# Side-chain substitutions in a minibinder against an endoribonuclease

The target is an endoribonuclease that inhibits protein synthesis.

Target sequence: MENQLKHLNPEGLFKSPAFSQVVTTEGSGKTIYIGGQNAVNSKAELVGKGDLSLQTEQVMKNIEIALQAAGATFSDLVKLNINLVHGQDAMQGFAAAQKFLSNASKPPAVTVLFVAALGQPDYLLEIEAIAFVGK

Starting binder sequence: SEFFKELKEALVSIKEMIENGFDFDITRFLLKVVLLKLDKVDKDEDAGLTEDDYETMKILRKRAYELLDMADKLDKEDRRRKGLN

Modelled complex:
Amino acid sequence: MENQLKHLNPEGLFKSPAFSQVVTTEGSGKTIYIGGQNAVNSKAELVGKGDLSLQTEQVMKNIEIALQAAGATFSDLVKLNINLVHGQDAMQGFAAAQKFLSNASKPPAVTVLFVAALGQPDYLLEIEAIAFVGK
Amino acid sequence: SEFFKELKEALVSIKEMIENGFDFDITRFLLKVVLLKLDKVDKDEDAGLTEDDYETMKILRKRAYELLDMADKLDKEDRRRKGLN
């Protein structure tokens, strides 16, 4: 079976333990698009008001649930898009997310943006994800 | 092992970032990720680590802590020059 998901860190780019510079997918399989997750539990309650670390934890739990529903794990992640409200201390969010991402064999590609606002004023971050599971 | 090779390469890149004055909060975070990865392998009873592997891990941990100390010292010096605490 061909290796259908590969992590590349080419010579001309900075090497990081926290993310891959490039992730490729090849061959047949299932591409999984996970909508933006906020720190809202299954009862539509905000978790971790004013606390980026707690909100990030809930967002990563939501992503894990979404992955499991699609038959995937964090090791199948291709891309994360992390949107933080401008002014937040991103390191608190990164540390909280790393607790989940460290369970993956290799990290996904990552984009981080600081945005003016999210869908509700109490949301401090939103993460959307792409994963791939080969046949 | 490819795992150890990747961590070695990451530490080289992080050292370069520190020397060039790149964001010290990010470099400290990346070093903590290296240490976390080493801790996970150390706790994995099925990893099949040899004595040479444990020695390599000891060296990598020492390097990561040395770079953390370097980043802290340069950060403190940079803040002092700029009038920050």

Every structure and every effect on binding described here is computed rather than measured.

## Around the target's Lys15 and Pro17, and the binder's periphery

Step 1 changes binder lysine 37 to glutamate and is predicted to be severely damaging. From helix 2, the lysine hydrogen-bonds to the backbone of target Pro17; with glutamate, the binder cannot be placed reliably. Glutamate cannot donate that bond and also reverses the charge, so either change may contribute. The starting design remains the template, the best design so far, on which each step is built and against which it is judged.

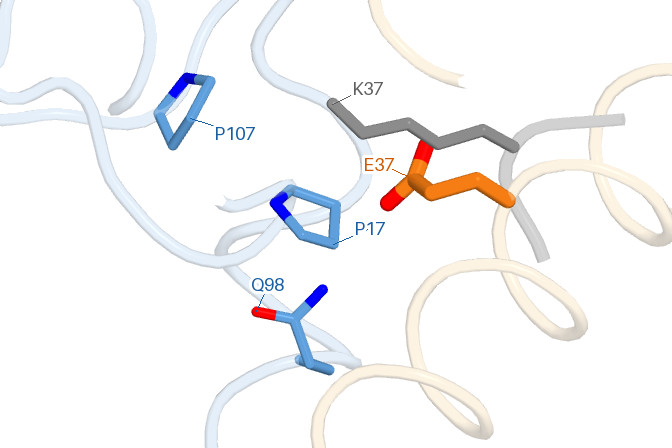
Binder lysine 37 to glutamate near target Pro17, Gln98 and Pro107, with the old side chain gray, the new one orange and target residues blue. Dashes in these pictures mark polar contacts in a single prediction; the text goes by what most predictions agree on, which may be fewer bonds.

Step 2, glycine 21 to glutamate, is predicted to be tolerated, without gain. Neither residue at this binder loop position keeps in contact with the target, and the template retains glycine.

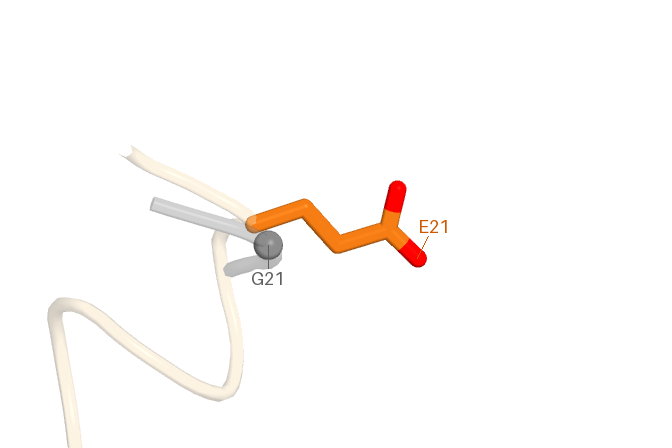
Binder glycine 21 to glutamate, with no target residue near enough to draw.

In step 3, glutamate 9 to asparagine leaves predicted affinity about the same and is not kept. Both side chains rest against target Lys15 from helix 1. Binder Lys37 also loses its hydrogen bond to target Pro17, which suggests that losing this bond alone does not explain step 1.

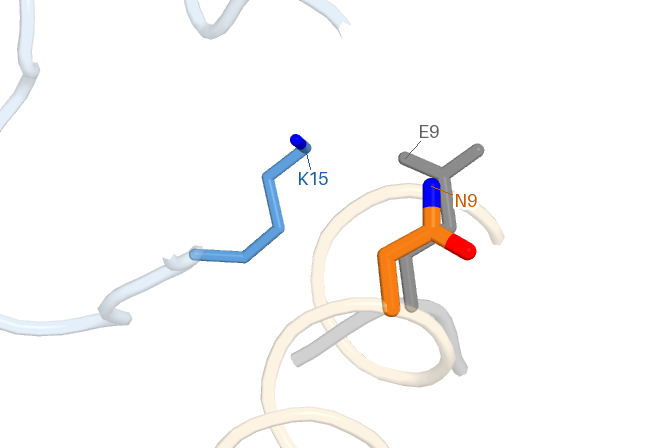
Binder glutamate 9 to asparagine beside target Lys15.

Lysine 5 to arginine, in step 4, is expected to make little difference to affinity. Neither residue engages the target steadily from this helix 1 site. A salt bridge appears between binder Glu2 and target Lys106 without evident benefit, and the template stays as it is.

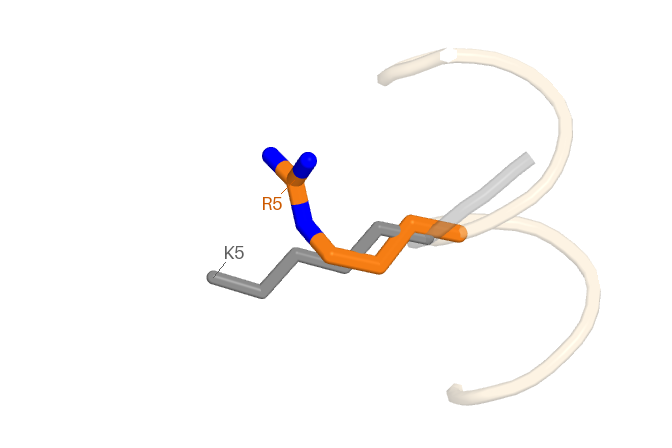
Binder lysine 5 to arginine, with no target residue within drawing range.

## The Met91–Phe94 patch and the neighboring target loop

Step 5 changes isoleucine 26 to phenylalanine, and the variant is predicted to bind more tightly. On binder helix 2, isoleucine only grazes target Met91, whereas phenylalanine lies against both Met91 and Phe94 of the target helix. The ring probably reaches hydrophobic surface that the shorter, branched side chain leaves uncovered. This variant becomes the template.

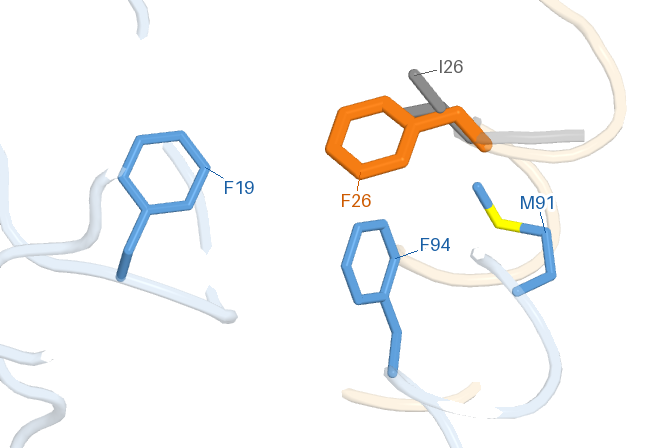
Binder isoleucine 26 to phenylalanine among target Phe19, Met91 and Phe94.

Step 6 combines alanine 10 to asparagine with leucine 36 to glutamate and is predicted to be advantageous. On helix 1, Asn10 preserves alanine's contact with target Pro17 and adds a hydrogen bond to the backbone of target Lys15. On helix 2, Leu36 sits against target Ser102, while Glu36 only brushes that residue and target Gln98.

Elsewhere, binder Glu9 gains a salt bridge to target Lys15 and binder Asp25 gains contact with target Met91, while binder Lys40 stops packing against target Ser102. An amide suits the exposed backbone of a loop, but neither substitution is tested alone, so neither can take the credit. Both enter the template.

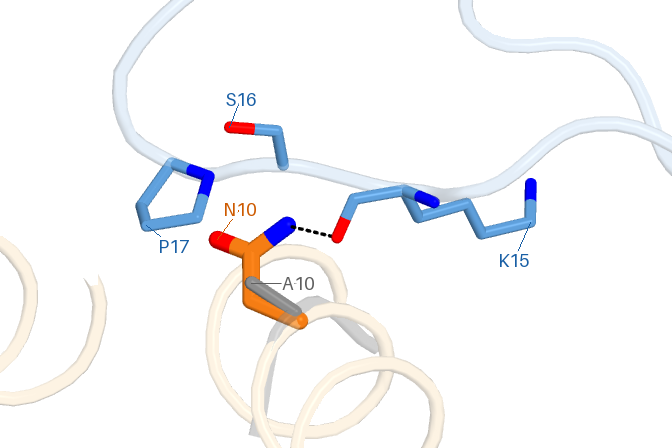
Binder alanine 10 to asparagine beside target Lys15, Ser16 and Pro17.

In step 7, phenylalanine 26 to isoleucine together with glutamate 36 to aspartate is expected to reduce affinity. Ile26 reaches target Met91 but not Phe94, and the shorter Asp36 has no lasting target contact. Binder Phe29 loses target Ala18, although binder Lys40 regains its packing against target Ser102. The result agrees with step 5 on the value of the ring, though aspartate may share the blame. Neither substitution is kept.

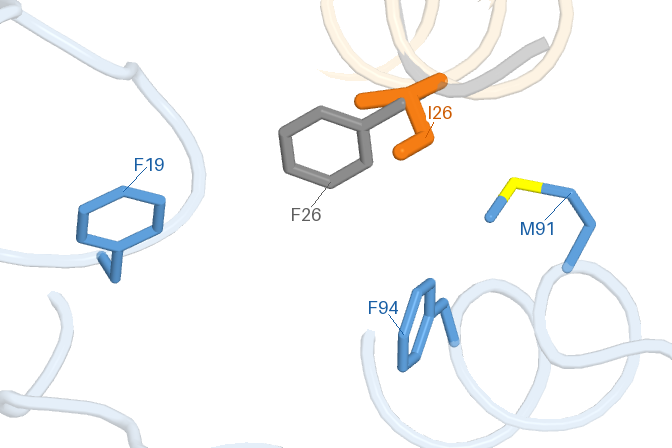
Binder phenylalanine 26 to isoleucine among target Phe19, Met91 and Phe94.

Step 8 pairs asparagine 10 to alanine with leucine 30 to tryptophan, giving a variant predicted to bind more weakly. Ala10 gives up the hydrogen bond to target Lys15 and only skims the loop. On helix 2, Trp30 keeps leucine's contacts with target Phe14 and Pro17, adds target Ser16 and Phe19, and hydrogen-bonds to that serine.

However, binder Glu9 loses its salt bridge, and binder Ile14 and Phe29 part from target Pro17 and Ala18, respectively. The bulky indole may unsettle its neighbors, but its effect cannot be separated from the loss of asparagine. The template is unchanged.

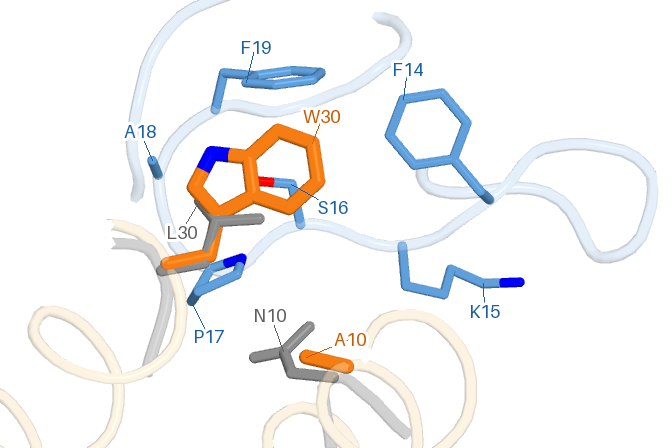
Binder leucine 30 to tryptophan and asparagine 10 to alanine along the target loop from Phe14 to Phe19.

Asparagine 10 to methionine with aspartate 25 to glutamate, in step 9, is predicted to be damaging. Met10 lies along target Lys15, Ser16 and Pro17 without the backbone hydrogen bond. Glu25, on helix 2, still touches target Met91 but brings its negative charge close to target Asp89. The binder's Glu9 salt bridge and Lys37 hydrogen bond also disappear. Lost polar contacts, repulsion or both could be responsible, and the pair is dropped.

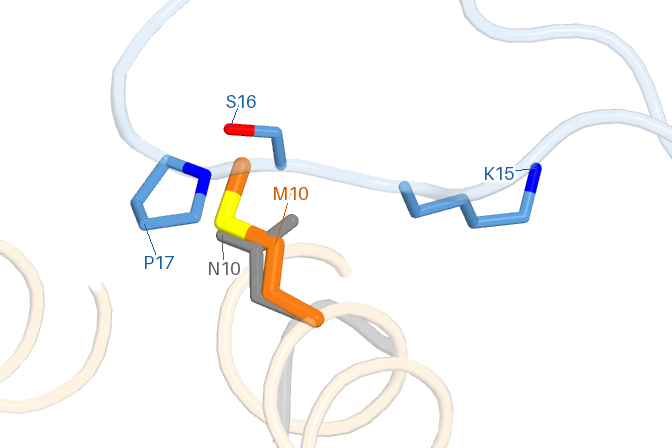
Binder asparagine 10 to methionine beside target Lys15, Ser16 and Pro17.

Step 10, phenylalanine 26 to tryptophan, is expected to reduce affinity. Tryptophan retains target Met91 and Phe94 and also reaches target Phe19, but binder Phe29 loses target Ala18. With isoleucine also faring worse than phenylalanine, the site seems to have a preferred size that the indole exceeds. Phe26 stays.

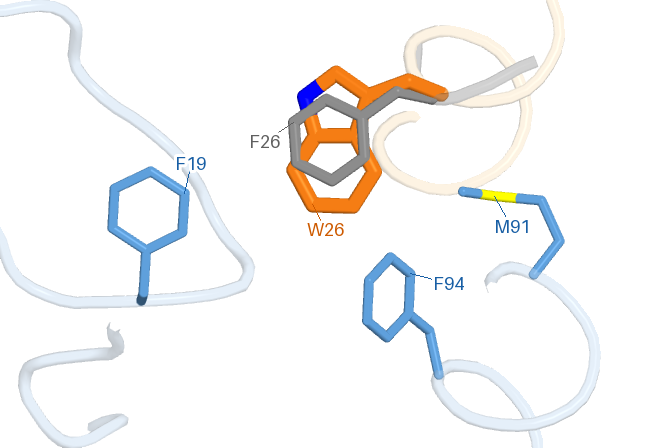
Binder phenylalanine 26 to tryptophan among target Phe19, Met91 and Phe94.

With phenylalanine 29 to leucine, in step 11, the binder is predicted to bind far more weakly. From helix 2, Phe29 spans target Ala18 in the loop and Met91, Phe94 and Gln98 in the target helix. Leucine holds only Met91 and Phe94; binder Phe26 also loses target Phe94, and binder Glu9 its salt bridge. The ring probably both links the two surfaces and supports its neighbor, and the template retains it.

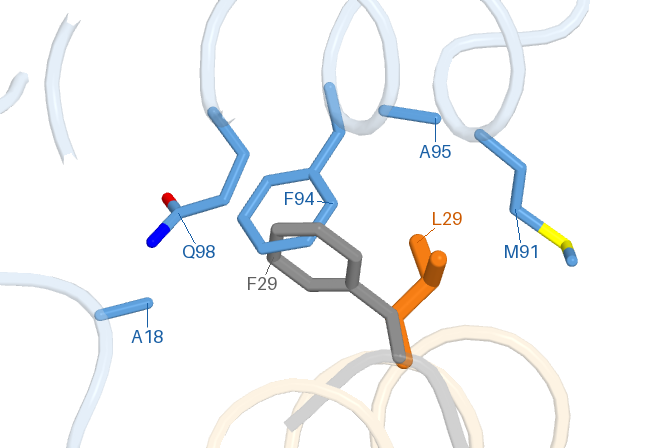
Binder phenylalanine 29 to leucine among target Ala18, Met91, Phe94, Ala95 and Gln98.

## Binder helix 2 at the edge of the interface

Step 12 changes threonine 27 to serine and is expected to enhance affinity. Neither residue makes a persistent contact with the target, so the contacts do not explain the gain. Ser27 is carried into the template.

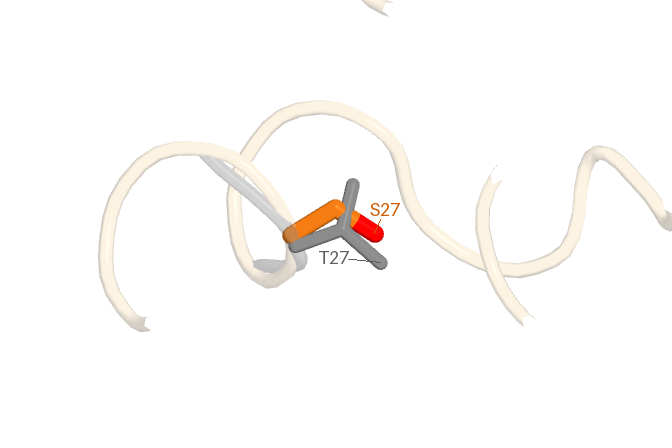
Binder threonine 27 to serine, with no target residue close enough to show.

Aspartate 25 to serine, in step 13, is predicted to be tolerated but brings no advantage. Both residues touch target Met91, suggesting that this contact needs no negative charge. The template keeps aspartate.

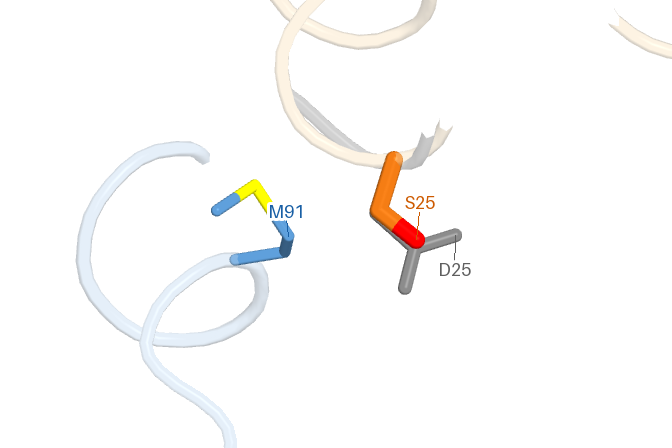
Binder aspartate 25 to serine beside target Met91.

## The loop-facing surface, binder helix 3 and the target helix

Step 14 joins serine 13 to leucine with leucine 30 to tyrosine and is predicted to be highly damaging. In the template, Ser13 on helix 1 nestles against target Phe14 and Lys15 and hydrogen-bonds to the latter's backbone, while binder Leu30 covers target Phe14 and Pro17. The variant has no dependable bound model. Leucine cannot make serine's hydrogen bond, and either larger side chain might crowd the loop, but the cause remains unresolved. Neither is kept.

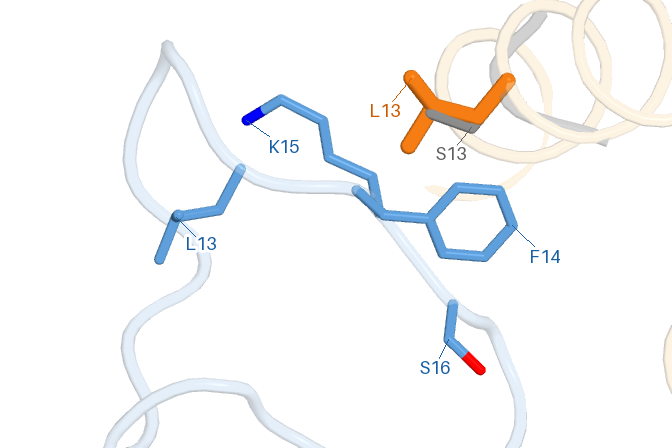
Binder serine 13 to leucine, laid onto the template's pose, near the target's own Leu13, Phe14, Lys15 and Ser16.

In step 15, aspartate 78 to glutamate has no appreciable effect on predicted binding. This helix 3 position forms no stable target contact with either acid, and the template stands.

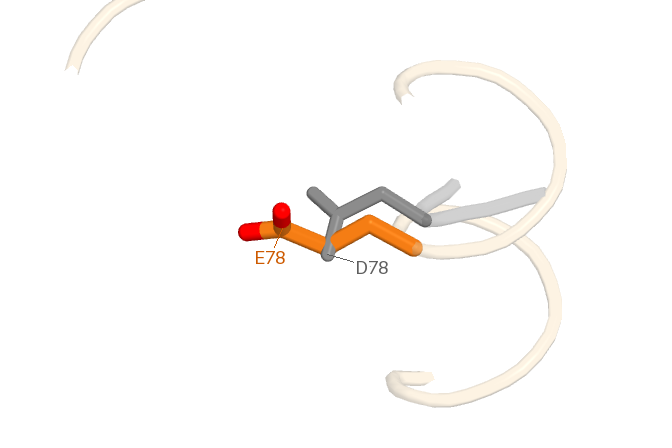
Binder aspartate 78 to glutamate, with no target residue near enough to appear.

Step 16, phenylalanine 29 to threonine, is expected to reduce affinity sharply. Like leucine, threonine keeps target Met91 and Phe94 but misses Ala18 and Gln98. Binder Val33 trades target Ala18 for Phe94, and binder Asp25 loses target Met91. Binder Phe26 loses target Phe19, which it touches in the current template. Since both a nonpolar and a polar replacement fare badly, the ring's reach and shape probably matter. Phe29 stays.

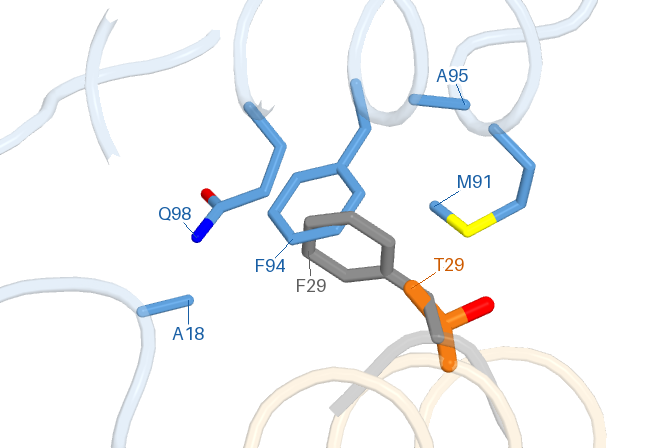
Binder phenylalanine 29 to threonine among target Ala18, Met91, Phe94, Ala95 and Gln98.

## The whole interface

The best design of the series is the template from step 12, predicted to bind far more tightly than the start, with a confidently modelled interface. It carries alanine 10 to asparagine, isoleucine 26 to phenylalanine, threonine 27 to serine and leucine 36 to glutamate.

Final binder sequence: SEFFKELKENLVSIKEMIENGFDFDFSRFLLKVVLEKLDKVDKDEDAGLTEDDYETMKILRKRAYELLDMADKLDKEDRRRKGLN

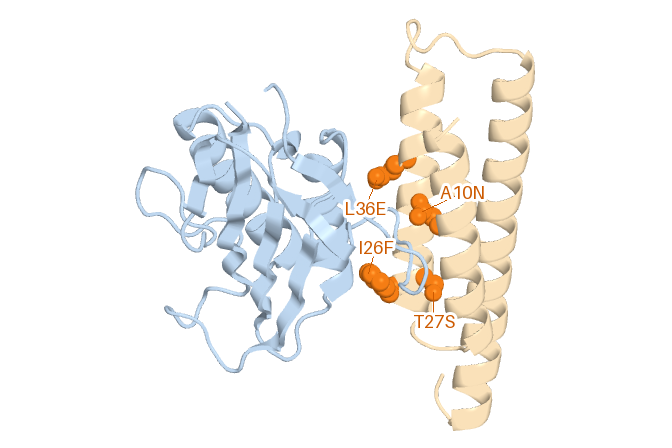
The final complex, with the target pale blue, the binder pale orange and side chains that differ from the start as orange spheres.

The predictions favor phenylalanine at binder positions 26 and 29, both covering target Met91 and Phe94. Binder Phe26 extends to target Phe19, and binder Phe29 to target Ala18 and Gln98. Single substitutions support both choices.

Along the target loop, the favored design offers hydrogen bonds to the backbone: binder Asn10 and Ser13 to target Lys15, and binder Lys37 to target Pro17. The evidence for positions 10 and 13 comes only from paired substitutions. The binder's nonpolar Ile14, Met17, Leu30, Val33 and Val34 together cover target Phe14, Pro17 and Ala18. At the polar rim, binder Glu6 forms a salt bridge with target Lys106, while binder Glu36 and Lys40 hydrogen-bond in the final model to target Gln98 and the Ser102 backbone, respectively. Serine is preferred to threonine at binder position 27 for reasons that remain unclear, and positions 5, 9, 21, 25 and 78 each accept at least one alternative.

The predictions argue against shrinking binder Phe29, placing isoleucine or tryptophan at position 26, or reversing the charge at 37. More tentatively, since these changes come in pairs, they discourage bulkier residues at binder positions 13 and 30, nonpolar ones at 10, and an acid at 25 long enough to approach target Asp89.